The target is a eukaryotic NAD(P)H dehydrogenase (quinone), a flavoenzyme that reduces quinones. Its site is a largely hydrophobic patch of helix and loop near the end of the sequence shown, and the binder is a nanobody.

Target sequence: MTVKIYILFYSTYGHTYKLALQQQKGVNSVEGVESILYQVPETLPPEILEKIHAPPKPDVPTLEVQQLPDADGFIFGFPTRYGTMPAQFKAFWDGTGGLWAKGSLVGKPATMFTSTASQGGGQETTILTSLSNFVHHGMIYVPPGYAFGAPMYRLDEAITL

Starting nanobody: QVQLQESGGGLVQAGGSLRLSCAASGSISSILGMGWYRQAPGKQREFVAISYIEKTFYAGSVKGRFTISRDNAKNTVYLQMNSLEPEDTAVYYCNVTTLLSRYWGQGTQVTVSA

Predicted starting complex, target first:
Amino acid sequence: MTVKIYILFYSTYGHTYKLALQQQKGVNSVEGVESILYQVPETLPPEILEKIHAPPKPDVPTLEVQQLPDADGFIFGFPTRYGTMPAQFKAFWDGTGGLWAKGSLVGKPATMFTSTASQGGGQETTILTSLSNFVHHGMIYVPPGYAFGAPMYRLDEAITL
Amino acid sequence: QVQLQESGGGLVQAGGSLRLSCAASGSISSILGMGWYRQAPGKQREFVAISYIEKTFYAGSVKGRFTISRDNAKNTVYLQMNSLEPEDTAVYYCNVTTLLSRYWGQGTQVTVSA
């Protein structure tokens, strides 16, 4: 039976998307595990995206919140914004009230990665402030790890549980 | 580094009860969650229960029969297992999660005879 991991990201300038691709390589190297890459919906109007010089969104499907229970586990990725997740990702979580009420995500492993321009630039704070979403859904928080070299999610500990 | 000491396993007849304990020591100020997993022979390790500071969650197969509790003064997590069934036979592992790491106990055997 194949374990299915959703890698769900938000990326303004493509940096988080590139990290998500690296996570996908790591997950797909594990026997019996496959990953599917998704992005959350954008919330900024096109005219604002043009003003901030955002490139076009990557050619990755958008995930609907009702699809979350179809996965066995999750890797969430987003840039750091003032020590927390971006509004686009929180808006996605805000849509999960029905799943929360049913406990649909209880016991599912989840981890996150974030990007910043500087060492110590809010990565741990962003993980801490985002963690409440996992806790309130009863998901199993799995810390990001370095088990396969570079800063990577340790997939064999989290996914094969 | 966090060290874990599990206790409380053993042999019990179906319908019986056991209480598992797991005491954490070392760098304990950063603990976010403490929980229990189990692994039956020939099966993958599976989630049983987890205690975050204000919230607890259970696997569907144990909900209503098992109760997780936490003594923060002793940094100890407990698993009260009632109405035990032969299918609950497994090695039970304590797990502690910090922001950057996970720690596992060595496991304690629980055997439920028919």
């Amino acid at each position: 039976m194949t374990v299915k991991i959703y890698i769900l990201f938000y990326s303004t300038y493509g940096h988080t998307y590139k990290l998500a691709l690296q996570q996908q390589k790591g997950v797909n190297s594990v026997e019996g595990v496959e990953s599917i890459l998704y992005q959350v919906p954008e919330t900024l109007p096109p005219e604002i995206l043009e003003k901030i010089h955002a490139p076009p969104k990557p050619d990755v499907p958008t995930l609907e919140v009702q699809q979350l229970p179809d996965a066995d586990g999750f890797i969430f990725g987003f840039p750091t914004r003032y020590g927390t997740m971006p509004a686009q990702f929180k808006a996605f979580w805000d849509g999960t009230g029905g799943l929360w009420a049913k406990g649909s995500l209880v016991g599912k492993p989840a981890t996150m990665f974030t990007s910043t321009a500087s060492q110590g630039g809010g990565q741990e704070t962003t993980i801490l402030t985002s963690l409440s979403n996992f806790v309130h859904h009863g998901m199993i928080y799995v810390p990001p790890g370095y088990a396969f070299g570079a800063p990577m999610y340790r997939l064999d500990e989290a996914i094969t549980l | 580094q966090v060290q874990l000491q599990e206790s409380g396993g053993g042999l019990v007849q179906a319908g019986g009860s056991l209480r598992l304990s797991c005491a954490a020591s070392g760098s304990i100020s950063s603990i976010l969650g403490m929980g229990w997993y189990r692994q039956a022979p020939g099966k993958q390790r599976e989630f049983v229960a987890i205690s975050y500071i204000e919230k607890t969650f259970y696997a569907g197969s144990v909900k209503g029969r098992f109760t997780i509790s936490r003594d923060n003064a002793k940094n100890t997590v407990y698993l009260q297992m009632n109405s035990l069934e032969p299918e609950d036979t497994a090695v039970y592992y304590c797990n502690v999660t910090t922001l950057l790491s996970r720690y596992w106990g060595q496991g304690t055997q629980v055997t439920v005879s028919a």

Residues are numbered sequentially along each chain, not by an antibody scheme. All structures and binding effects here are predicted by computation rather than measured at the bench. Each mutant is made from, and compared with, the reference: the best design so far.

The first mutant is Tyr52Phe, in CDR2. Tyr52 rests against target Val135 and hydrogen-bonds to the backbone of target Met139 and Tyr141. The edit is predicted to be highly damaging. No reliable bound structure emerges, plausibly because phenylalanine lacks the hydroxyl that anchors the ring.

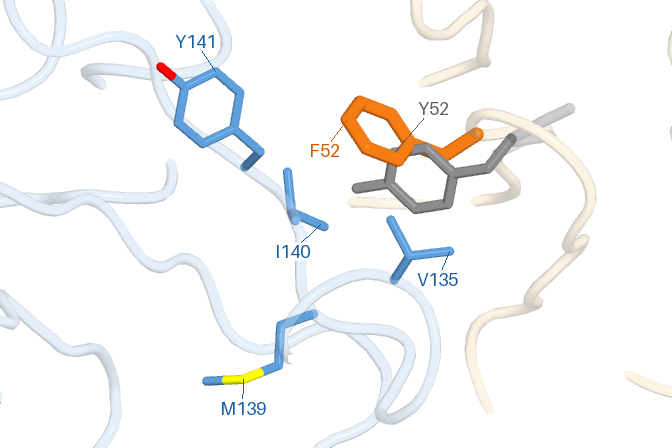
Tyr52Phe near target Val135, Met139 and Tyr141, with the old side chain gray, the new one orange and the target blue. Dashes in these pictures mark polar contacts in a single prediction; the text counts only contacts that most of the models share.

Lys55His in CDR2 comes with Leu100Phe in CDR3. Lys55 lies against target Val135 and His136, while Leu100 only grazes target Glu124, Pro143 and Pro144. The mutant outperforms the reference in silico, and both edits are carried forward. His55 keeps the lysine's partners, and Phe100 settles against Glu124. The rings may offer broader, more rigid surfaces, though neither edit can be credited alone.

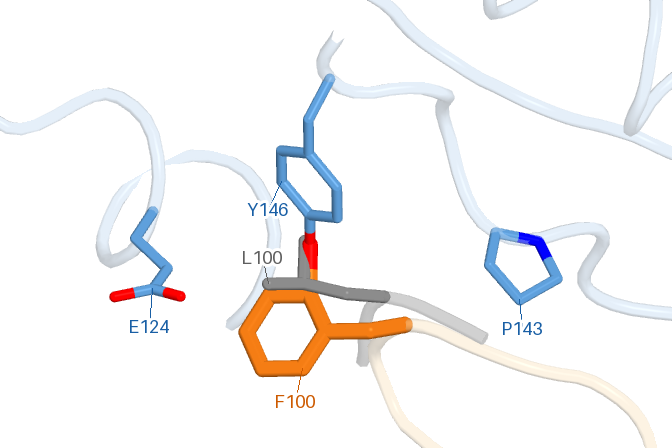
Leu100Phe beside target Glu124, Pro143 and Tyr146.

Tyr52Phe is tried on this new reference, where Tyr52 still touches target Val135 and bonds to the Met139 and Tyr141 backbone. Predicted binding is much weaker. Phe52 contacts Val135 and Tyr141 but makes no hydrogen bonds, which suggests that hydrophobic contact cannot replace them.

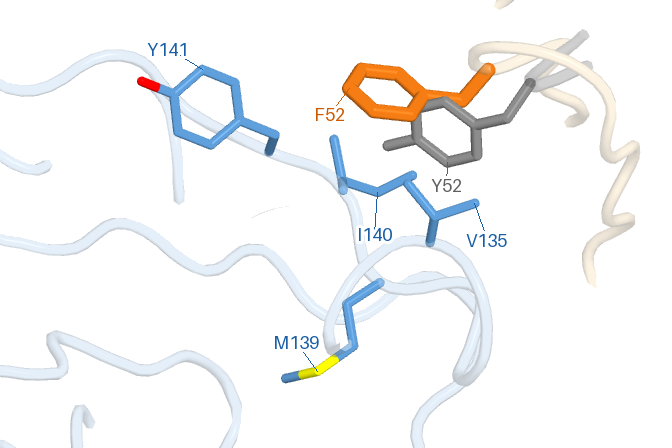
Tyr52Phe with target Val135, Met139, Ile140 and Tyr141.

Arg102Leu replaces a CDR3 residue that leans on target Pro143. The edit is predicted to be neutral and is not kept. Leu102 touches Pro143 and target Tyr146, and binder Leu99 picks up target Glu124. The arginine's charge seems dispensable here, and the added contacts bring no evident gain.

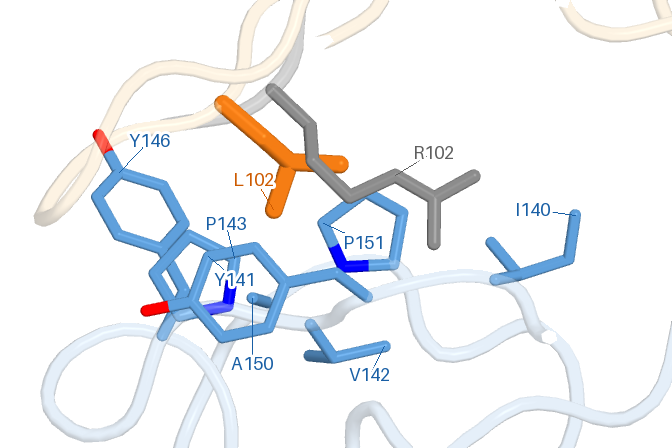
Arg102Leu near target Val142, Pro143 and Tyr146.

Thr56Asn and Phe57Tyr change neighboring CDR2 residues. Thr56 has no lasting contact with the target, whereas Phe57 sits among target Val106, Val135, His137 and Gly138. The predicted effect is negative. Asn56 stays clear of the target, and Tyr57 keeps the ring's contacts while adding hydrogen bonds to the Val135 and His136 backbone. The contacts do not explain the loss.

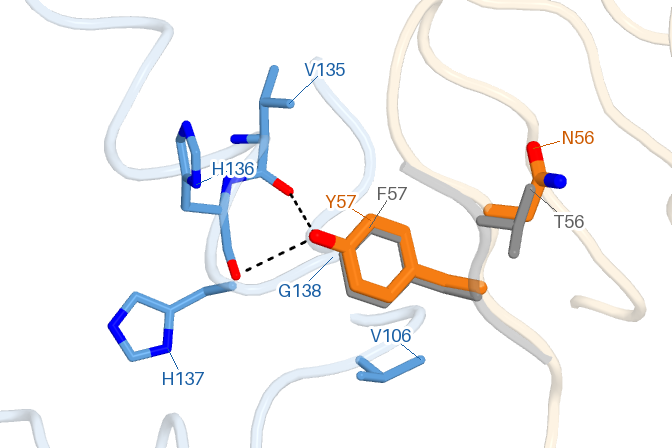
Thr56Asn and Phe57Tyr by target Val106 and Val135 through Gly138.

In CDR1, Leu32Ile alters a side chain that touches target Tyr141. It is predicted to be beneficial and joins the reference. Ile32 reaches target Leu131 as well as Tyr141. Moving the branch closer to the backbone probably suits this hydrophobic spot on the helix.

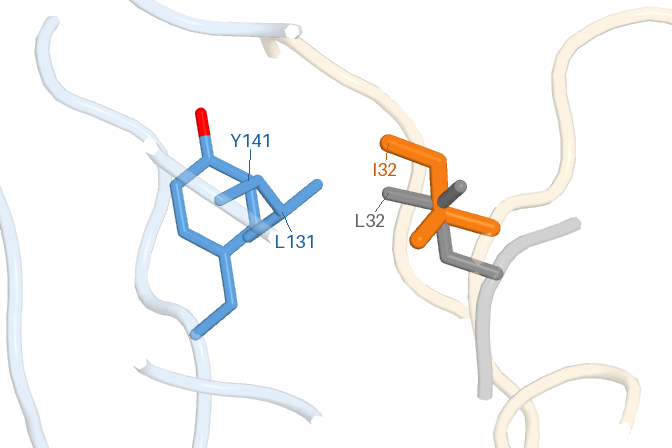
Leu32Ile with target Leu131 and Tyr141.

Phe57Tyr now comes alone, at the ring that meets target Val106, Val135, His137 and Gly138. It is predicted to be tolerated, with no gain, so Phe57 stays. Tyr57 bonds to the Val135 and His136 backbone but loses His137, and binder Phe100 gains target Phe148. The new bonds may only repay the cost of taking a hydroxyl out of water. This points to Thr56Asn as the source of the earlier loss, although the reference has since changed.

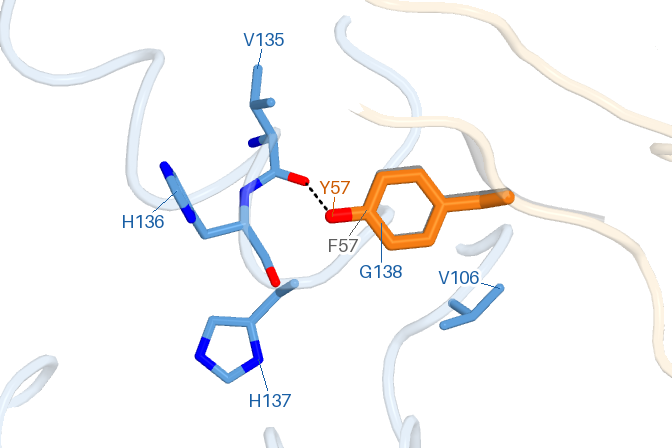
Phe57Tyr among target Val106, Val135, His136, His137 and Gly138.

His55Thr swaps out the CDR2 ring that rests on target Val135. This mutant underperforms in silico. Thr55 merely brushes Val135 and His136, and is probably too short to cover them.

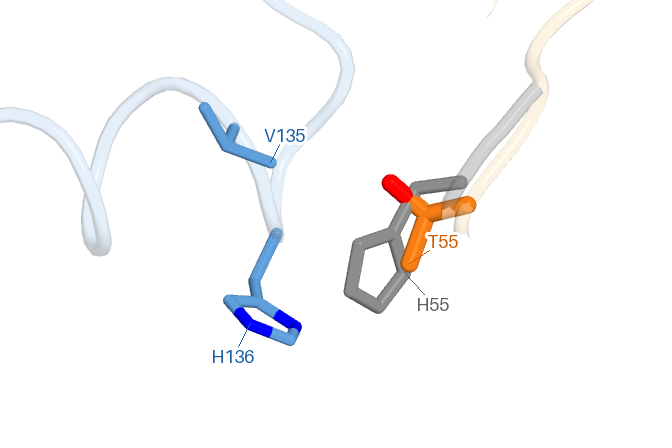
His55Thr next to target Val135 and His136.

Gly33Ala adds a methyl group to a CDR1 residue with no persistent target contact. Predicted binding is stronger, and the edit is adopted. Ala33 makes no persistent contact either, so the interface gives no direct explanation. Alanine may restrict the backbone or fill space within the nanobody, steadying the adjacent Ile32.

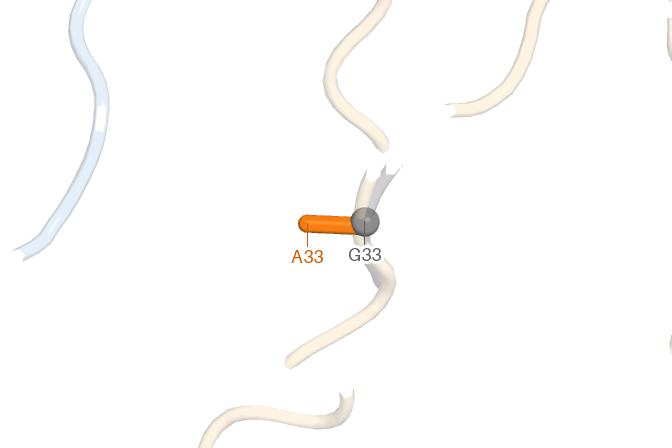
Gly33Ala, with no target residue close enough to be drawn.

Phe100Leu restores the starting residue in CDR3, where Phe100 contacts target Glu124 and Ile127. Predicted binding is essentially unchanged, and Phe100 is retained. Leu100 only skims target Pro143 and Pro144. The ring's contacts seem to count for little, hinting that Lys55His supplied the earlier joint gain.

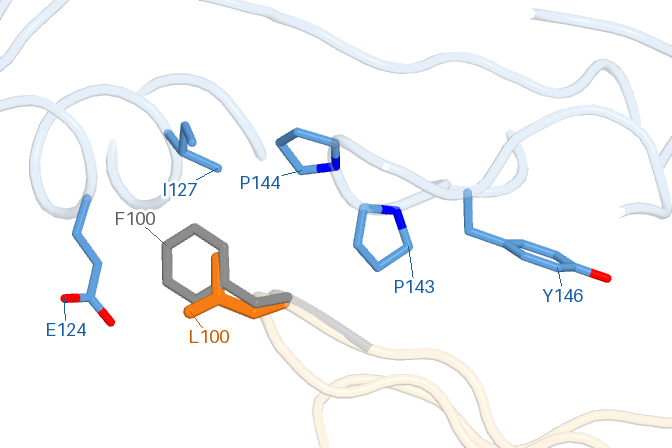
Phe100Leu near target Glu124, Ile127, Pro143 and Pro144.

Ile32Gln is paired with His55Tyr. In the current reference, Ile32 touches target Leu131, and His55 touches target Val135 and His136. The pair is predicted to be severely deleterious. The mutant cannot be placed on the target with confidence. A polar amide may suit Leu131 poorly, or tyrosine may be too bulky at 55; the effects cannot be separated.

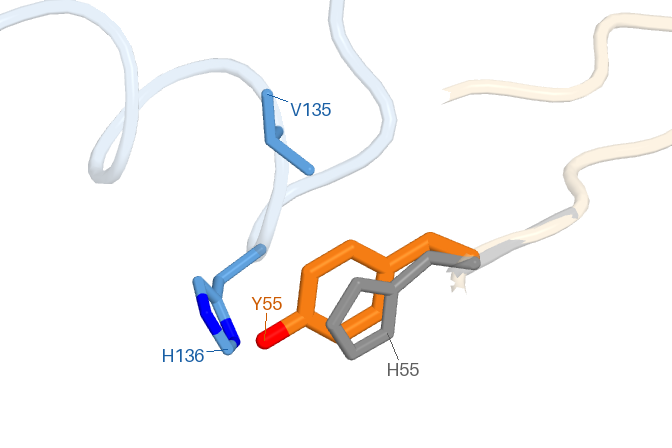
His55Tyr laid onto the reference pose, beside target Val135 and His136.

Another mutant combines Ile32Leu with Thr98Ile in CDR3. Ile32 contacts target Leu131, while Thr98 lies at the fringe of target Tyr141 and Pro143. The predicted effect is strongly negative, and no dependable complex results. Earlier designs accommodate Leu32, so suspicion falls on Ile98, which might disturb the loop beside binder Leu99, but that edit is not tested alone.

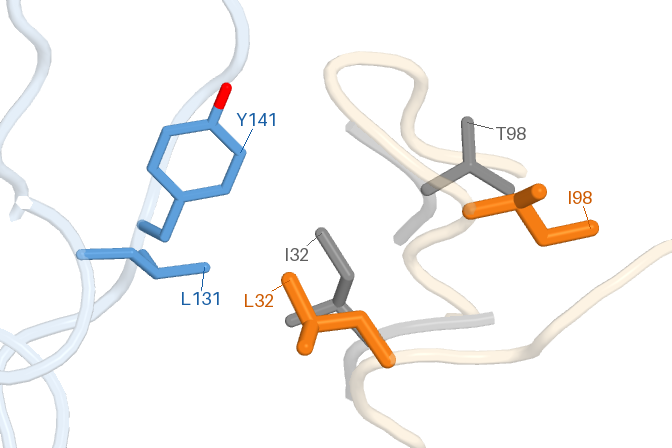
Ile32Leu and Thr98Ile laid onto the reference pose, with target Leu131 and Tyr141.

Tyr52His puts a smaller polar ring where tyrosine meets target Val135 and the backbone of Met139 and Tyr141. In silico, it underperforms by a wide margin. His52 keeps Val135 and the bond to Met139, but the bond to Tyr141 disappears, as does the contact between binder Ile32 and target Leu131. Histidine likely lacks the reach to bridge these backbone groups.

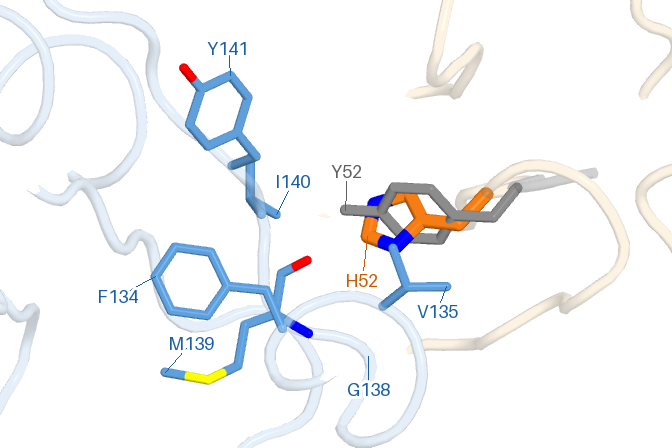
Tyr52His with target Val135, Met139 and Tyr141.

Phe57His is combined with Ser101Ile in CDR3. Phe57 nestles against target Val106, Val135, His137 and Gly138, and Ser101 makes only glancing contact with target Pro143. Together they are predicted to be very damaging. The bound arrangement becomes uncertain. Losing the large hydrophobic ring is a plausible cause, but so is crowding CDR3 with isoleucine.

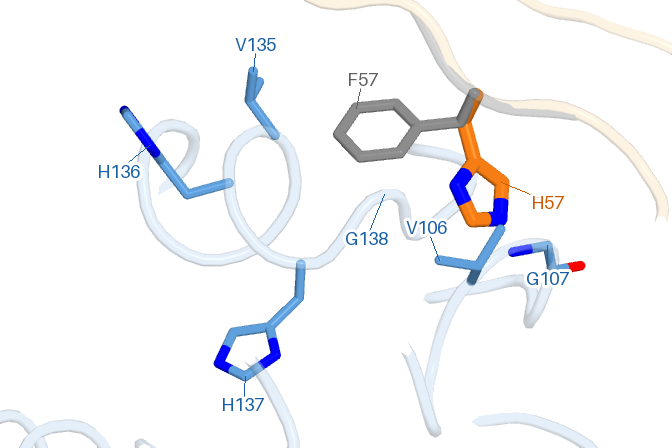
Phe57His laid onto the reference pose, near target Val106, Val135, His137 and Gly138.

Tyr52His is next joined by His55Phe. Both original residues touch target Val135; Tyr52 also bonds to the Met139 and Tyr141 backbone, and His55 touches His136. Predicted binding is far weaker. Phe55 preserves the histidine's contacts and binder Ile32 gains Tyr141, but His52 again bonds only to Met139. Since Tyr52His alone carries a large penalty, this says little about Phe55.

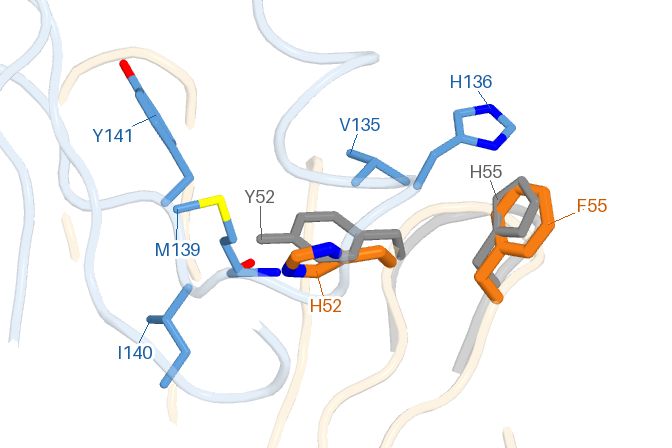
Tyr52His and His55Phe with target Val135, His136, Met139 and Tyr141.

Tyr52Trp enlarges the ring that lies on target Val135 and bonds to the Met139 and Tyr141 backbone. The predicted effect is sharply negative. Trp52 touches Val135 and Tyr141 without hydrogen bonding, and binder Ile32 shifts from target Leu131 to Tyr141. The indole apparently cannot put its polar group where the hydroxyl sits.

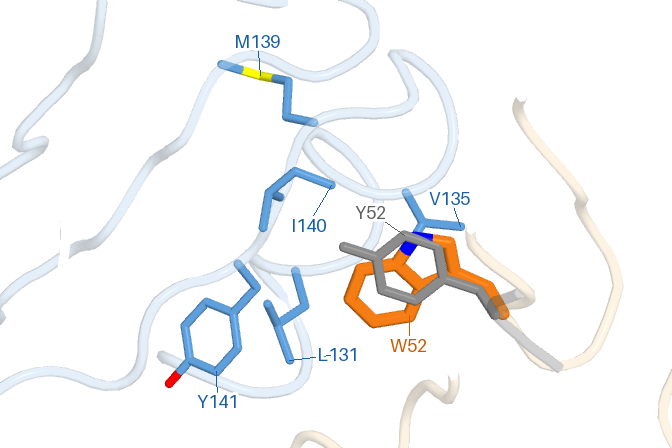
Tyr52Trp near target Leu131, Val135, Met139 and Tyr141.

Tyr52Gln and His55Asn replace rings with amides. Tyr52 supplies the bonds to the target's Met139 and Tyr141 backbone, His55 contacts target His136, and both cover Val135. The mutant greatly underperforms in silico. Gln52 retains the tyrosine's bonds and Val135 contact, while Asn55 hardly reaches His136. Those bonds are thus not sufficient: flexible glutamine may hold them less firmly, short asparagine may leave the helix uncovered, or both.

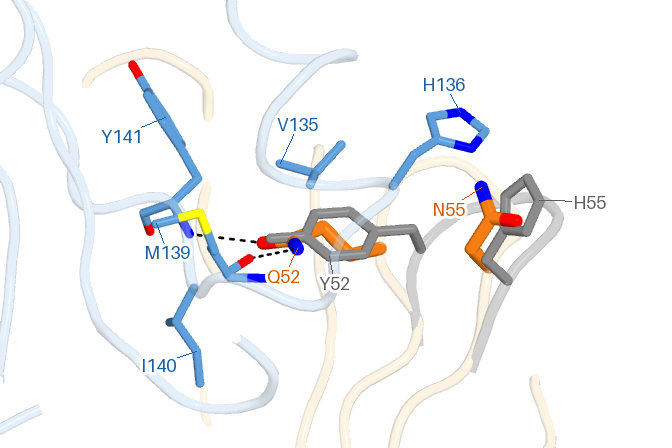
Tyr52Gln and His55Asn with target Val135, His136, Met139 and Tyr141.

The best design overall carries Leu32Ile, Gly33Ala, Lys55His and Leu100Phe. It far outperforms the starting nanobody in silico, and its interface is predicted with confidence.

Final nanobody: QVQLQESGGGLVQAGGSLRLSCAASGSISSIIAMGWYRQAPGKQREFVAISYIEHTFYAGSVKGRFTISRDNAKNTVYLQMNSLEPEDTAVYYCNVTTLFSRYWGQGTQVTVSA

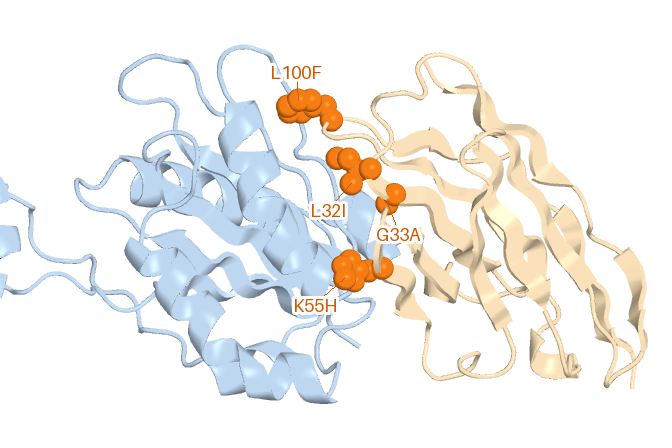
The final complex, with the target pale blue, the binder pale orange and side chains that differ from the start as orange spheres.

Against this target, the predictions favor hydrophobic coverage around hydrogen bonds to the target backbone. Binder position 52 wants tyrosine, which combines a ring on Val135 with a hydroxyl reaching Met139 and Tyr141. They also favor isoleucine at 32 against target Leu131, alanine over glycine at 33, histidine at 55 over target Val135 and His136, and phenylalanine or tyrosine at 57 near target Val106 and Gly138.

Binder Tyr37, Phe47 and Ile50 cover target Ile140, Thr97 meets target Tyr141 and Pro143, and Leu99 contacts target Glu124, Ile127 and Leu128 while its backbone bonds to Tyr141; these positions are untested. Positions 100 and 102 are more forgiving, each accepting leucine. The predictions argue against replacing Tyr52 or putting a short polar residue at 55, and more tentatively against the edits that fare poorly only in pairs, including Ile32Gln, Thr56Asn, Phe57His and isoleucine at 98 or 101.